# Fitting an antibody to a charged patch on a Pseudomonas helicase

This site on a Pseudomonas helicase mixes acidic side chains, arginines and small hydrophobic patches. A binder must cover the greasy parts while compensating any charge it pulls out of water.

Target sequence: MAEGRARCRTALGARDGIAAKNLLGAILNEGGLAREAIGRIQVRDSFSLVELPEDGLERLLTKLKDTRVAGKQLKLRRYRED

Starting antibody Fv: VH: QVQLKESGPGLVAPSQSLSITCTVSGFSLTSDSVNWVRQPPGKGLEWLGMIYSRGTTRYNSALKSRLSISKDNSKSQVFLKMNSLHTDDTARYYCARSLYGAMDYWGQGTTLTVSS VL: DIQMTQSPASLSASVGETVTITCRASGNINSFLAWYQQKQGKSPQLLVYYAKYLADGVPSRFSGSGSGTQYSLKINSLQPEDFGSYYCQHFRYYPQTFGGGTKLEIK

Backbone model:
Amino acid sequence: MAEGRARCRTALGARDGIAAKNLLGAILNEGGLAREAIGRIQVRDSFSLVELPEDGLERLLTKLKDTRVAGKQLKLRRYRED
Amino acid sequence: QVQLKESGPGLVAPSQSLSITCTVSGFSLTSDSVNWVRQPPGKGLEWLGMIYSRGTTRYNSALKSRLSISKDNSKSQVFLKMNSLHTDDTARYYCARSLYGAMDYWGQGTTLTVSS
Amino acid sequence: DIQMTQSPASLSASVGETVTITCRASGNINSFLAWYQQKQGKSPQLLVYYAKYLADGVPSRFSGSGSGTQYSLKINSLQPEDFGSYYCQHFRYYPQTFGGGTKLEIK
């Protein structure tokens, strides 16, 4: 993971209609980020992960709180690693 | 309104230690990172280090052995401590909020003079 | 550590002219670059982040460009309020470092 990024998770995955393209587009458009700020995106069957900047992450997640992708609420949150 | 304000001792003798406080308002230290930057008189900007919202710190490697950055989230204060001061540590010291690695809001700065 | 080489160190130009300031990074910084303006006696202010995005409230006469190791700030139609110093800064790796600055004087 690139320096200064955190991994975040949504409970939306491929089964929900998530693809890397539509997840990326939603975050860029509603989050107001540069593409360069977004790191690796991993879309799984039932959830997805995305690397986002550590700086201002809480503000970004609040900005995205009502964001929808594939008609469903994104609910993107910090991914806790054990 | 995002604001940052530095407060420090102004004048310090060589070999002593510096303590500068950055008081912030309009945002939470639990949500945002803060940088420290200094500027010697008539010279350019030098990044000193930063503290993330979660408390992790990063330091300029050239100064790492003398620097400590900490914070008190409940008081909205970030602290810069620097040991073993030299006259060439004379500078204006700024704190600044991070915007994804850039610095979007800066304090007014406080001047430190290191002199006998 | 990445070193930022900024040029020119000083520049004189007239109101209405267009100027370009450049920064070269000693390694690829992938557009992780910001530009700041510092008016005399004041704190730095963010102009550009990620090489090309204007910060809020920055006039459109400012534009940033570049990639890899080479970056530029262009100021079209200089205004009297544009005099001061300009700094680039990378944030690709720690430590973050600044260019040496460009002092812009308006004739």

Nothing here is measured: all structures and outcomes are computed. Numbering is sequential along each chain. Antibody residues are marked heavy or light, and all others belong to the target. Each variant is built from and compared with the parent, the best design so far.

## The heavy loops and light CDR2

Problem: Heavy S31I, R54N and Y100R join light Y50H. Heavy Ser31 grazes Gly56 through Glu58, heavy Arg54 lies against Arg78, and heavy Tyr100 contacts Leu33, Pro53 and Asp55. Light Tyr50 covers Ala34, Glu36 and Ala37. Does this variant improve binding?

Solution: No, a large regression is predicted, with no reliable pose. Removing aromatic cover from hydrophobic patches may contribute.

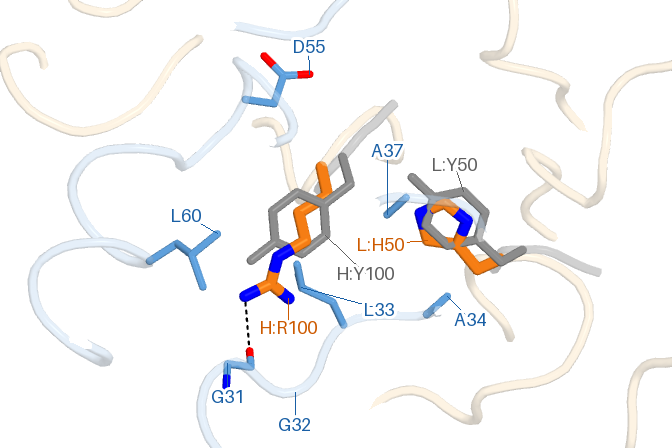
Heavy Y100R and light Y50H near Leu33, Ala34 and Asp55, with old side chains gray, new ones orange and target residues blue. Throughout, dashed lines are the polar contacts of just the one model drawn; the text goes by what most predictions agree on, which may be fewer bonds.

Problem: Heavy S31D, L99E and G101E join light Y94F. Heavy Ser31 and Leu99 skim the target, heavy Gly101's backbone hydrogen-bonds to Asp55, and light Tyr94 holds Glu3. Are these swaps tolerated?

Solution: No, predicted affinity is lost. Yet heavy Asp31 meets Arg59, heavy Glu99 and Glu101 form salt bridges to Arg59 and Arg5 respectively, and light Phe94 adds Gly4. Burying acids near Asp55 may cost more than the bridges repay.

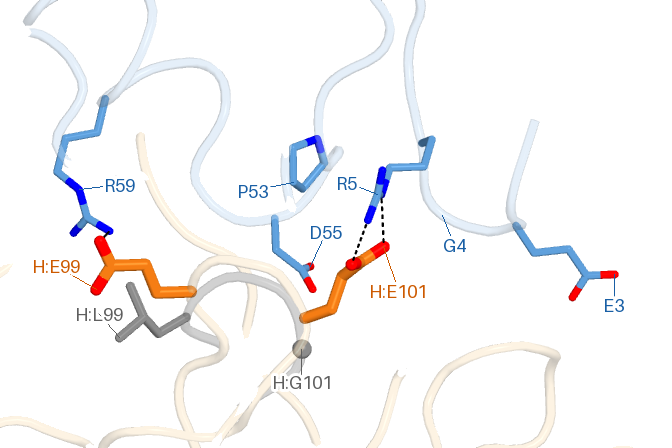
Heavy G101E and L99E with Arg5, Asp55 and Arg59.

Problem: Heavy G101P replaces the glycine bonded to Asp55, and light R92Q an arginine brushing Glu3. Does the variant gain or lose affinity?

Solution: It loses predicted affinity. Light Gln92 still brushes Glu3, while heavy Pro101 rests on Asp55 without the hydrogen bond. Proline's lack of a backbone NH is a plausible cause.

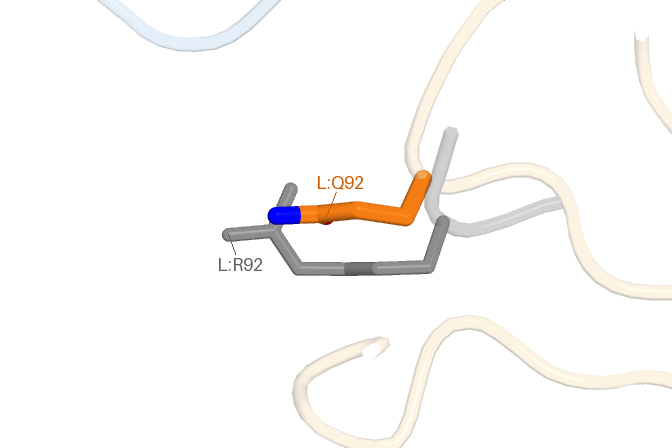
Light R92Q, with no target residue close enough to draw.

Problem: Suppose the parent acquires heavy R54A, R97Y and S98Y plus light Y50H. Heavy Arg54 and Arg97 face Arg78 and Arg59 respectively, heavy Ser98 hydrogen-bonds to Asp55, and light Tyr50 covers the Ala34 patch. Which way would binding move?

Solution: Sharply downward, the prediction says, and placement becomes uncertain. Crowding at Asp55 or lost cover at Ala34 could outweigh any relief from charge repulsion.

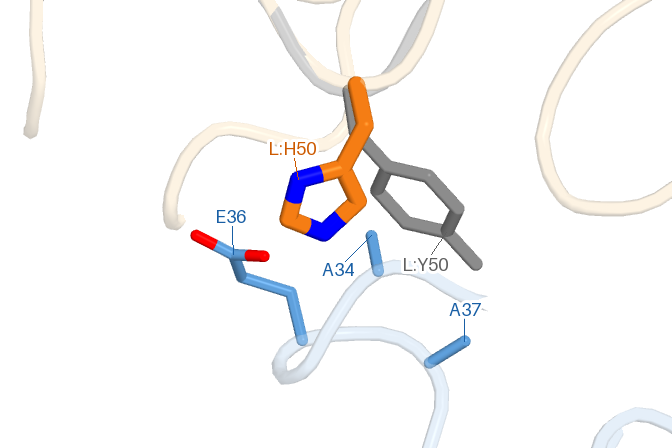
Light Y50H, overlaid on the parent's pose, beside Ala34, Glu36 and Ala37.

Problem: Heavy R54N removes the arginine beside Arg78, and light Y50E the ring over Ala34, Glu36 and Ala37. Is this an improvement?

Solution: No, the computed regression is large, and no dependable pose emerges. Glutamate could repel Glu36, though the heavy swap may also matter.

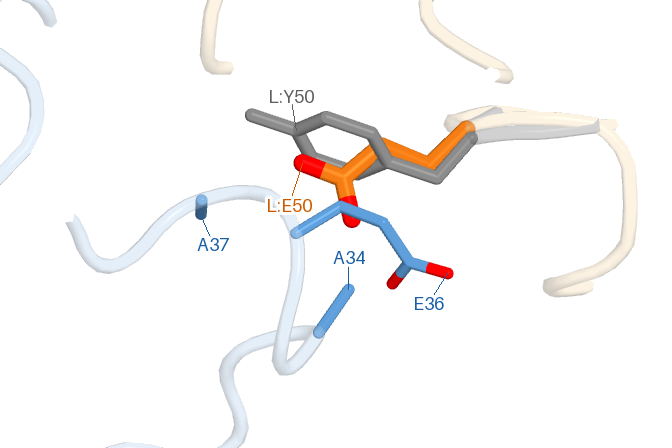
Light Y50E, overlaid on the parent's pose, beside Ala34, Glu36 and Ala37.

## The Arg59 and Glu3 flanks

Problem: Heavy S31Y and Y52T replace a serine grazing Gly56 through Glu58 and a tyrosine resting on Glu54. Are they tolerated without loss of affinity?

Solution: Yes, predicted affinity is about unchanged, and the parent stays. Heavy Tyr31 settles against Glu58 while heavy Thr52 scarcely reaches Glu54, so a gain may offset a loss.

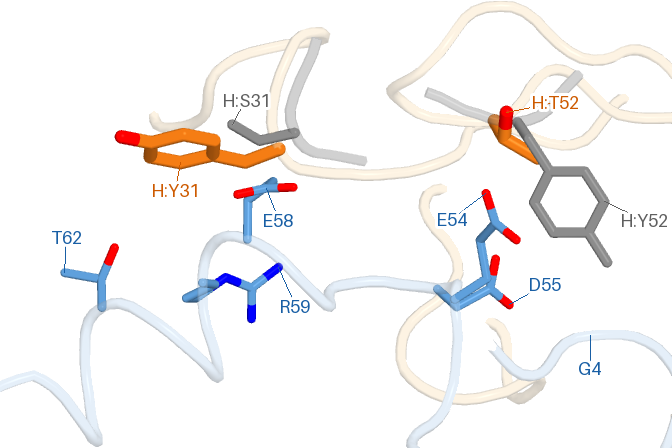
Heavy S31Y and Y52T with Glu54, Asp55 and Glu58.

Problem: Heavy D32A replaces the aspartate salt-bridged to Arg59, and light Y93F a tyrosine skimming Glu3. Is affinity gained or lost?

Solution: Much predicted affinity is lost, and the pose is unresolved. The missing salt bridge is the likelier cause, although neither swap is tested alone.

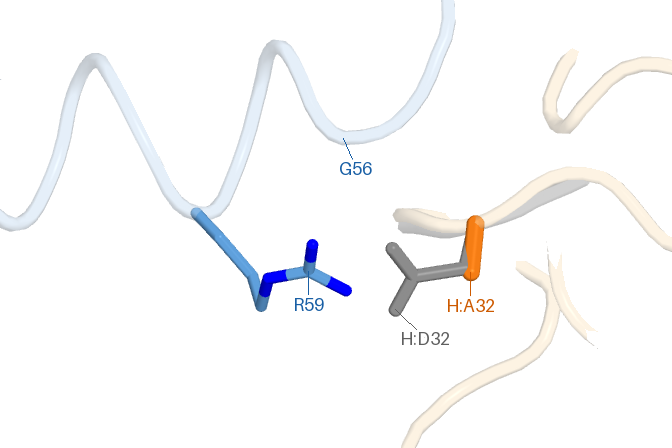
Heavy D32A, overlaid on the parent's pose, near Gly56 and Arg59.

Problem: Suppose the parent acquires light Y94F and Q96R. Light Tyr94 holds Glu3 through packing and a backbone hydrogen bond, while light Gln96 has no steady partner. Where would binding go?

Solution: Strongly upward in the prediction, making this the new parent. Light Phe94 keeps those contacts, and light Arg96 just reaches Glu3. Light Tyr93 now presses on Glu3 and heavy Tyr52 on Asp55, while light Lys52 bridges to Glu36. Positive charge near Glu3 may help, but the swapped residues' contacts hardly explain so large a gain.

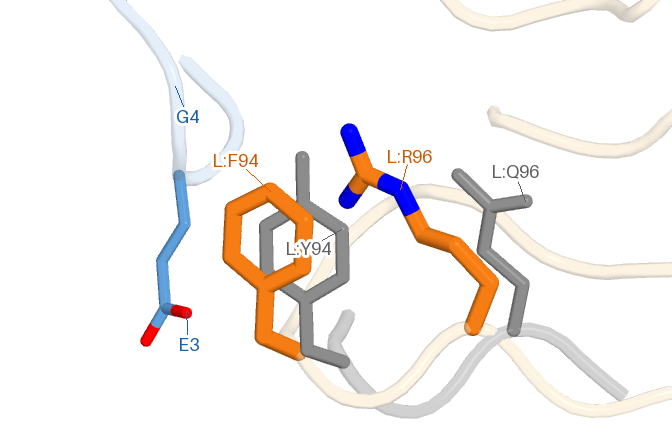
Light Y94F and Q96R with Glu3 and Gly4.

## Asp55 and its surroundings

Problem: Heavy S98L replaces a serine hydrogen-bonded to Asp55, and light Y50W the tyrosine on the Ala34 patch. Does binding improve?

Solution: No, a large regression is predicted. Light Trp50 covers the same residues, but heavy Leu98 merely leans on Asp55, which also loses its bond to heavy Ser33. Light Arg92 releases Ala2 and Glu3. A carboxylate left short of polar partners may be costly.

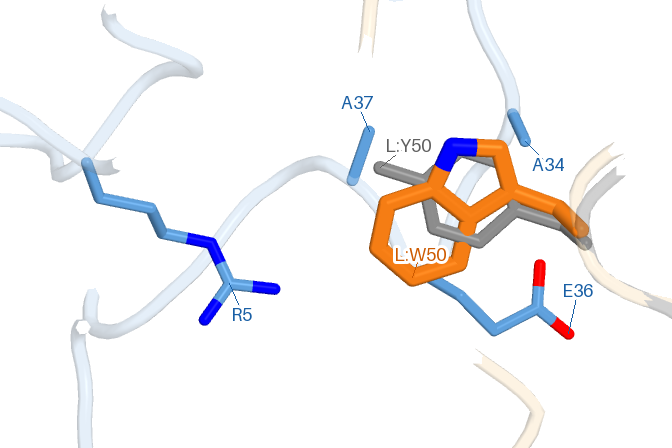
Light Y50W with Ala34, Glu36 and Ala37.

Problem: Heavy Y52W enlarges the ring lying on Glu54 and Asp55. Is it tolerated?

Solution: No, modelled affinity falls. Heavy Trp52 keeps Glu54 and hydrogen-bonds to Asp55, but light Phe32 and Arg92 lose contacts at the target's N-terminus. The larger ring may shift the whole fit.

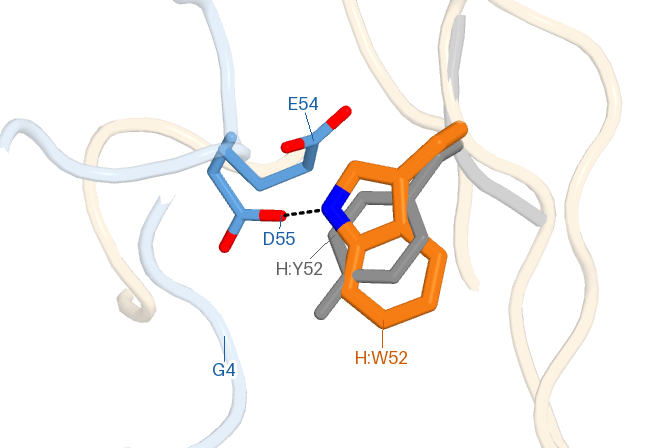
Heavy Y52W with Gly4, Glu54 and Asp55.

Problem: Heavy D32E lengthens the acid paired with Arg59. Does the variant gain or lose affinity?

Solution: It loses predicted affinity. The salt bridge survives and some packing is added, but Asp55 loses its hydrogen bond to heavy Ser98 and its contact with heavy Tyr52. The extra methylene probably disturbs the neighbouring geometry.

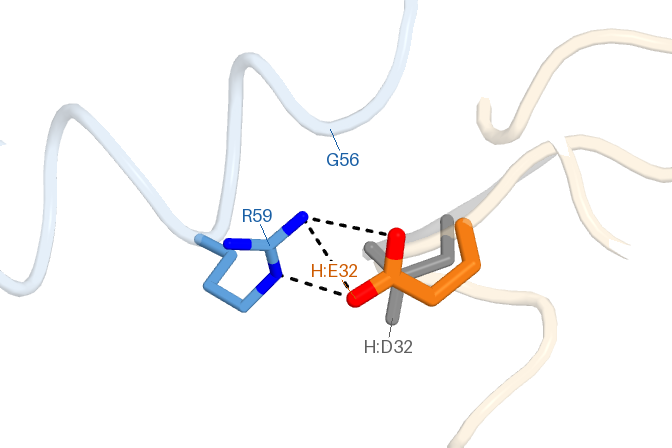
Heavy D32E with Gly56 and Arg59.

## The aromatic contacts

Problem: Imagine light F32P, Y50T, Y93R and F94N together. Light Phe32 touches Ala2, light Tyr50 covers the Ala34 patch, and light Tyr93 and Phe94 hold Glu3. Which way would binding move?

Solution: Far downward, by prediction. Light Pro32 and Arg93 find no steady partner, light Thr50 keeps only Ala34, and light Asn94 hardly reaches Glu3. New salt bridges elsewhere apparently cannot replace the aromatic packing.

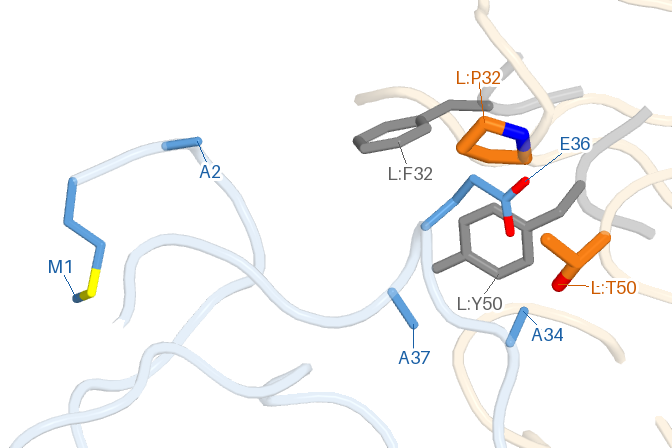
Light Y50T and F32P with Ala2, Ala34 and Glu36.

Problem: Heavy Y52W, L99P and Y100F join light F94Y. Heavy Tyr52 contacts Glu54 and Asp55, and heavy Leu99 skims Asp55, Gly56 and Arg59. Heavy Tyr100 covers Leu33, Pro53 and Gly56 and bonds to Asp55's backbone, while light Phe94 holds Glu3. Is this an improvement?

Solution: No, the predicted regression is large, without a trustworthy pose. Heavy Y52W is already unfavourable alone, and proline may distort the loop facing Asp55.

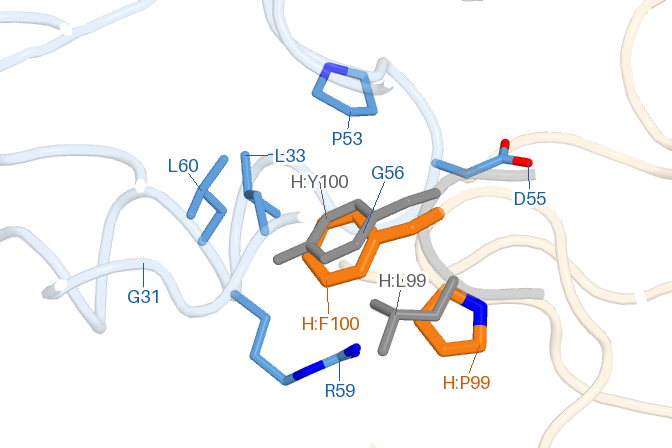
Heavy Y100F and L99P with Leu33, Pro53 and Asp55.

## The CDR1 loops and their neighbours

Problem: Heavy S33A removes a hydroxyl hydrogen-bonded to Asp55. Is it tolerated without loss of affinity?

Solution: Yes, predicted affinity even improves, and this variant becomes the parent. Heavy Ala33 and Ser98 nestle against Asp55, which gains a backbone hydrogen bond from heavy Tyr100. The smaller side chain may let Asp55 seat better against heavy CDR3.

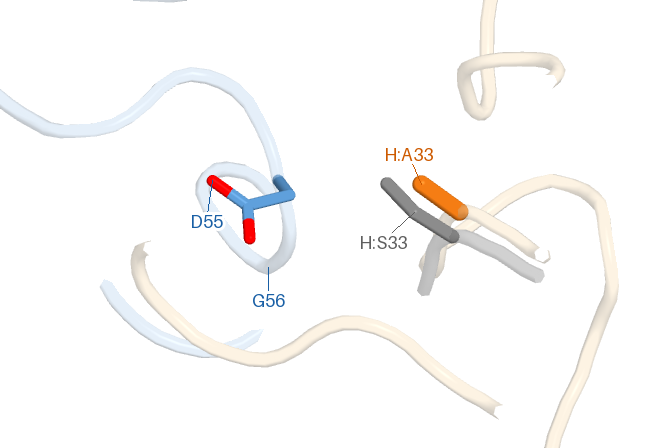
Heavy S33A with Asp55 and Gly56.

Problem: Heavy S31N and M103L join light F32H and R92F. Heavy Ser31 grazes Gly56 through Arg59, and heavy Met103 has no steady target contact. Light Phe32 touches Ala2 and Arg5, while light Arg92 touches Ala2 and bonds to Glu3's backbone. Is affinity gained or lost?

Solution: Predicted affinity is gained, and all four swaps carry forward. Heavy Asn31 meets Glu58 and Arg59, while heavy Leu103 stays off the target. Light His32 hydrogen-bonds to Arg5, and light Phe92 adds Met1 while keeping the backbone bond. Better coverage of both flanks may explain it, though no single swap can be credited.

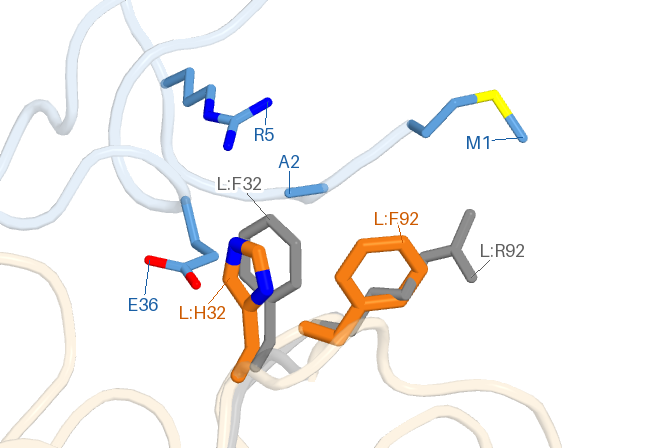
Light R92F and F32H with Met1, Ala2 and Arg5.

Problem: Suppose the parent acquires heavy A33L and L99F plus light Y50D and Y53H. Heavy Ala33 rests on Asp55, which heavy Leu99 brushes. Light Tyr50 covers the Ala34 patch, and light Tyr53 touches Ala34 and hydrogen-bonds to Glu36. Where would binding go?

Solution: Steeply downward in the prediction, with no credible pose. Crowding at Asp55 and an acid beside Glu36 are possible causes.

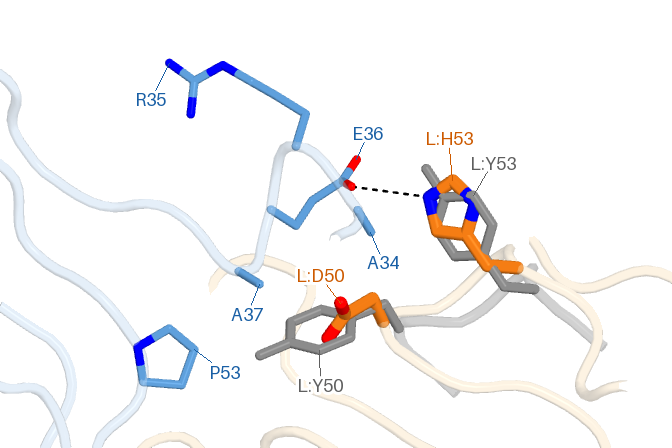
Light Y50D and Y53H with Ala34, Glu36 and Ala37.

## The whole interface

The best design carries heavy S31N, S33A and M103L with light F32H, R92F, Y94F and Q96R. It is predicted to bind far better than the start.

Final sequence: VH: QVQLKESGPGLVAPSQSLSITCTVSGFSLTNDAVNWVRQPPGKGLEWLGMIYSRGTTRYNSALKSRLSISKDNSKSQVFLKMNSLHTDDTARYYCARSLYGALDYWGQGTTLTVSS VL: DIQMTQSPASLSASVGETVTITCRASGNINSHLAWYQQKQGKSPQLLVYYAKYLADGVPSRFSGSGSGTQYSLKINSLQPEDFGSYYCQHFFYFPRTFGGGTKLEIK

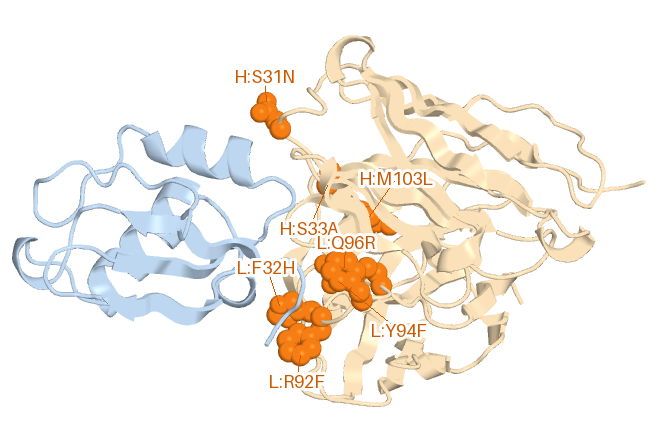
The final complex, with the target pale blue, the antibody pale orange and changed side chains as orange spheres.

The predictions favor a snug, polar seat for Asp55: small heavy Ala33, the hydroxyl of heavy Ser98, and the backbones of heavy Tyr100 and Gly101. Nearby, they prefer aspartate to glutamate at heavy 32, facing Arg59, and tyrosine to tryptophan at heavy 52.

Around that seat, they favor aromatic cover, with heavy Tyr100 over Leu33 and Pro53, light Tyr50 and Tyr53 at Ala34, and light Phe92, Tyr93 and Phe94 along the N-terminus. Light His32 and Arg96 add hydrogen bonds there. These preferences rest on grouped swaps, so they are less certain.

The predictions argue against crowding Asp55, placing acids or proline beside it, and replacing light Tyr50, a swap seen only in variants that fare far worse. An added salt bridge or hydrogen bond appears to be worth little if it disturbs the fit elsewhere.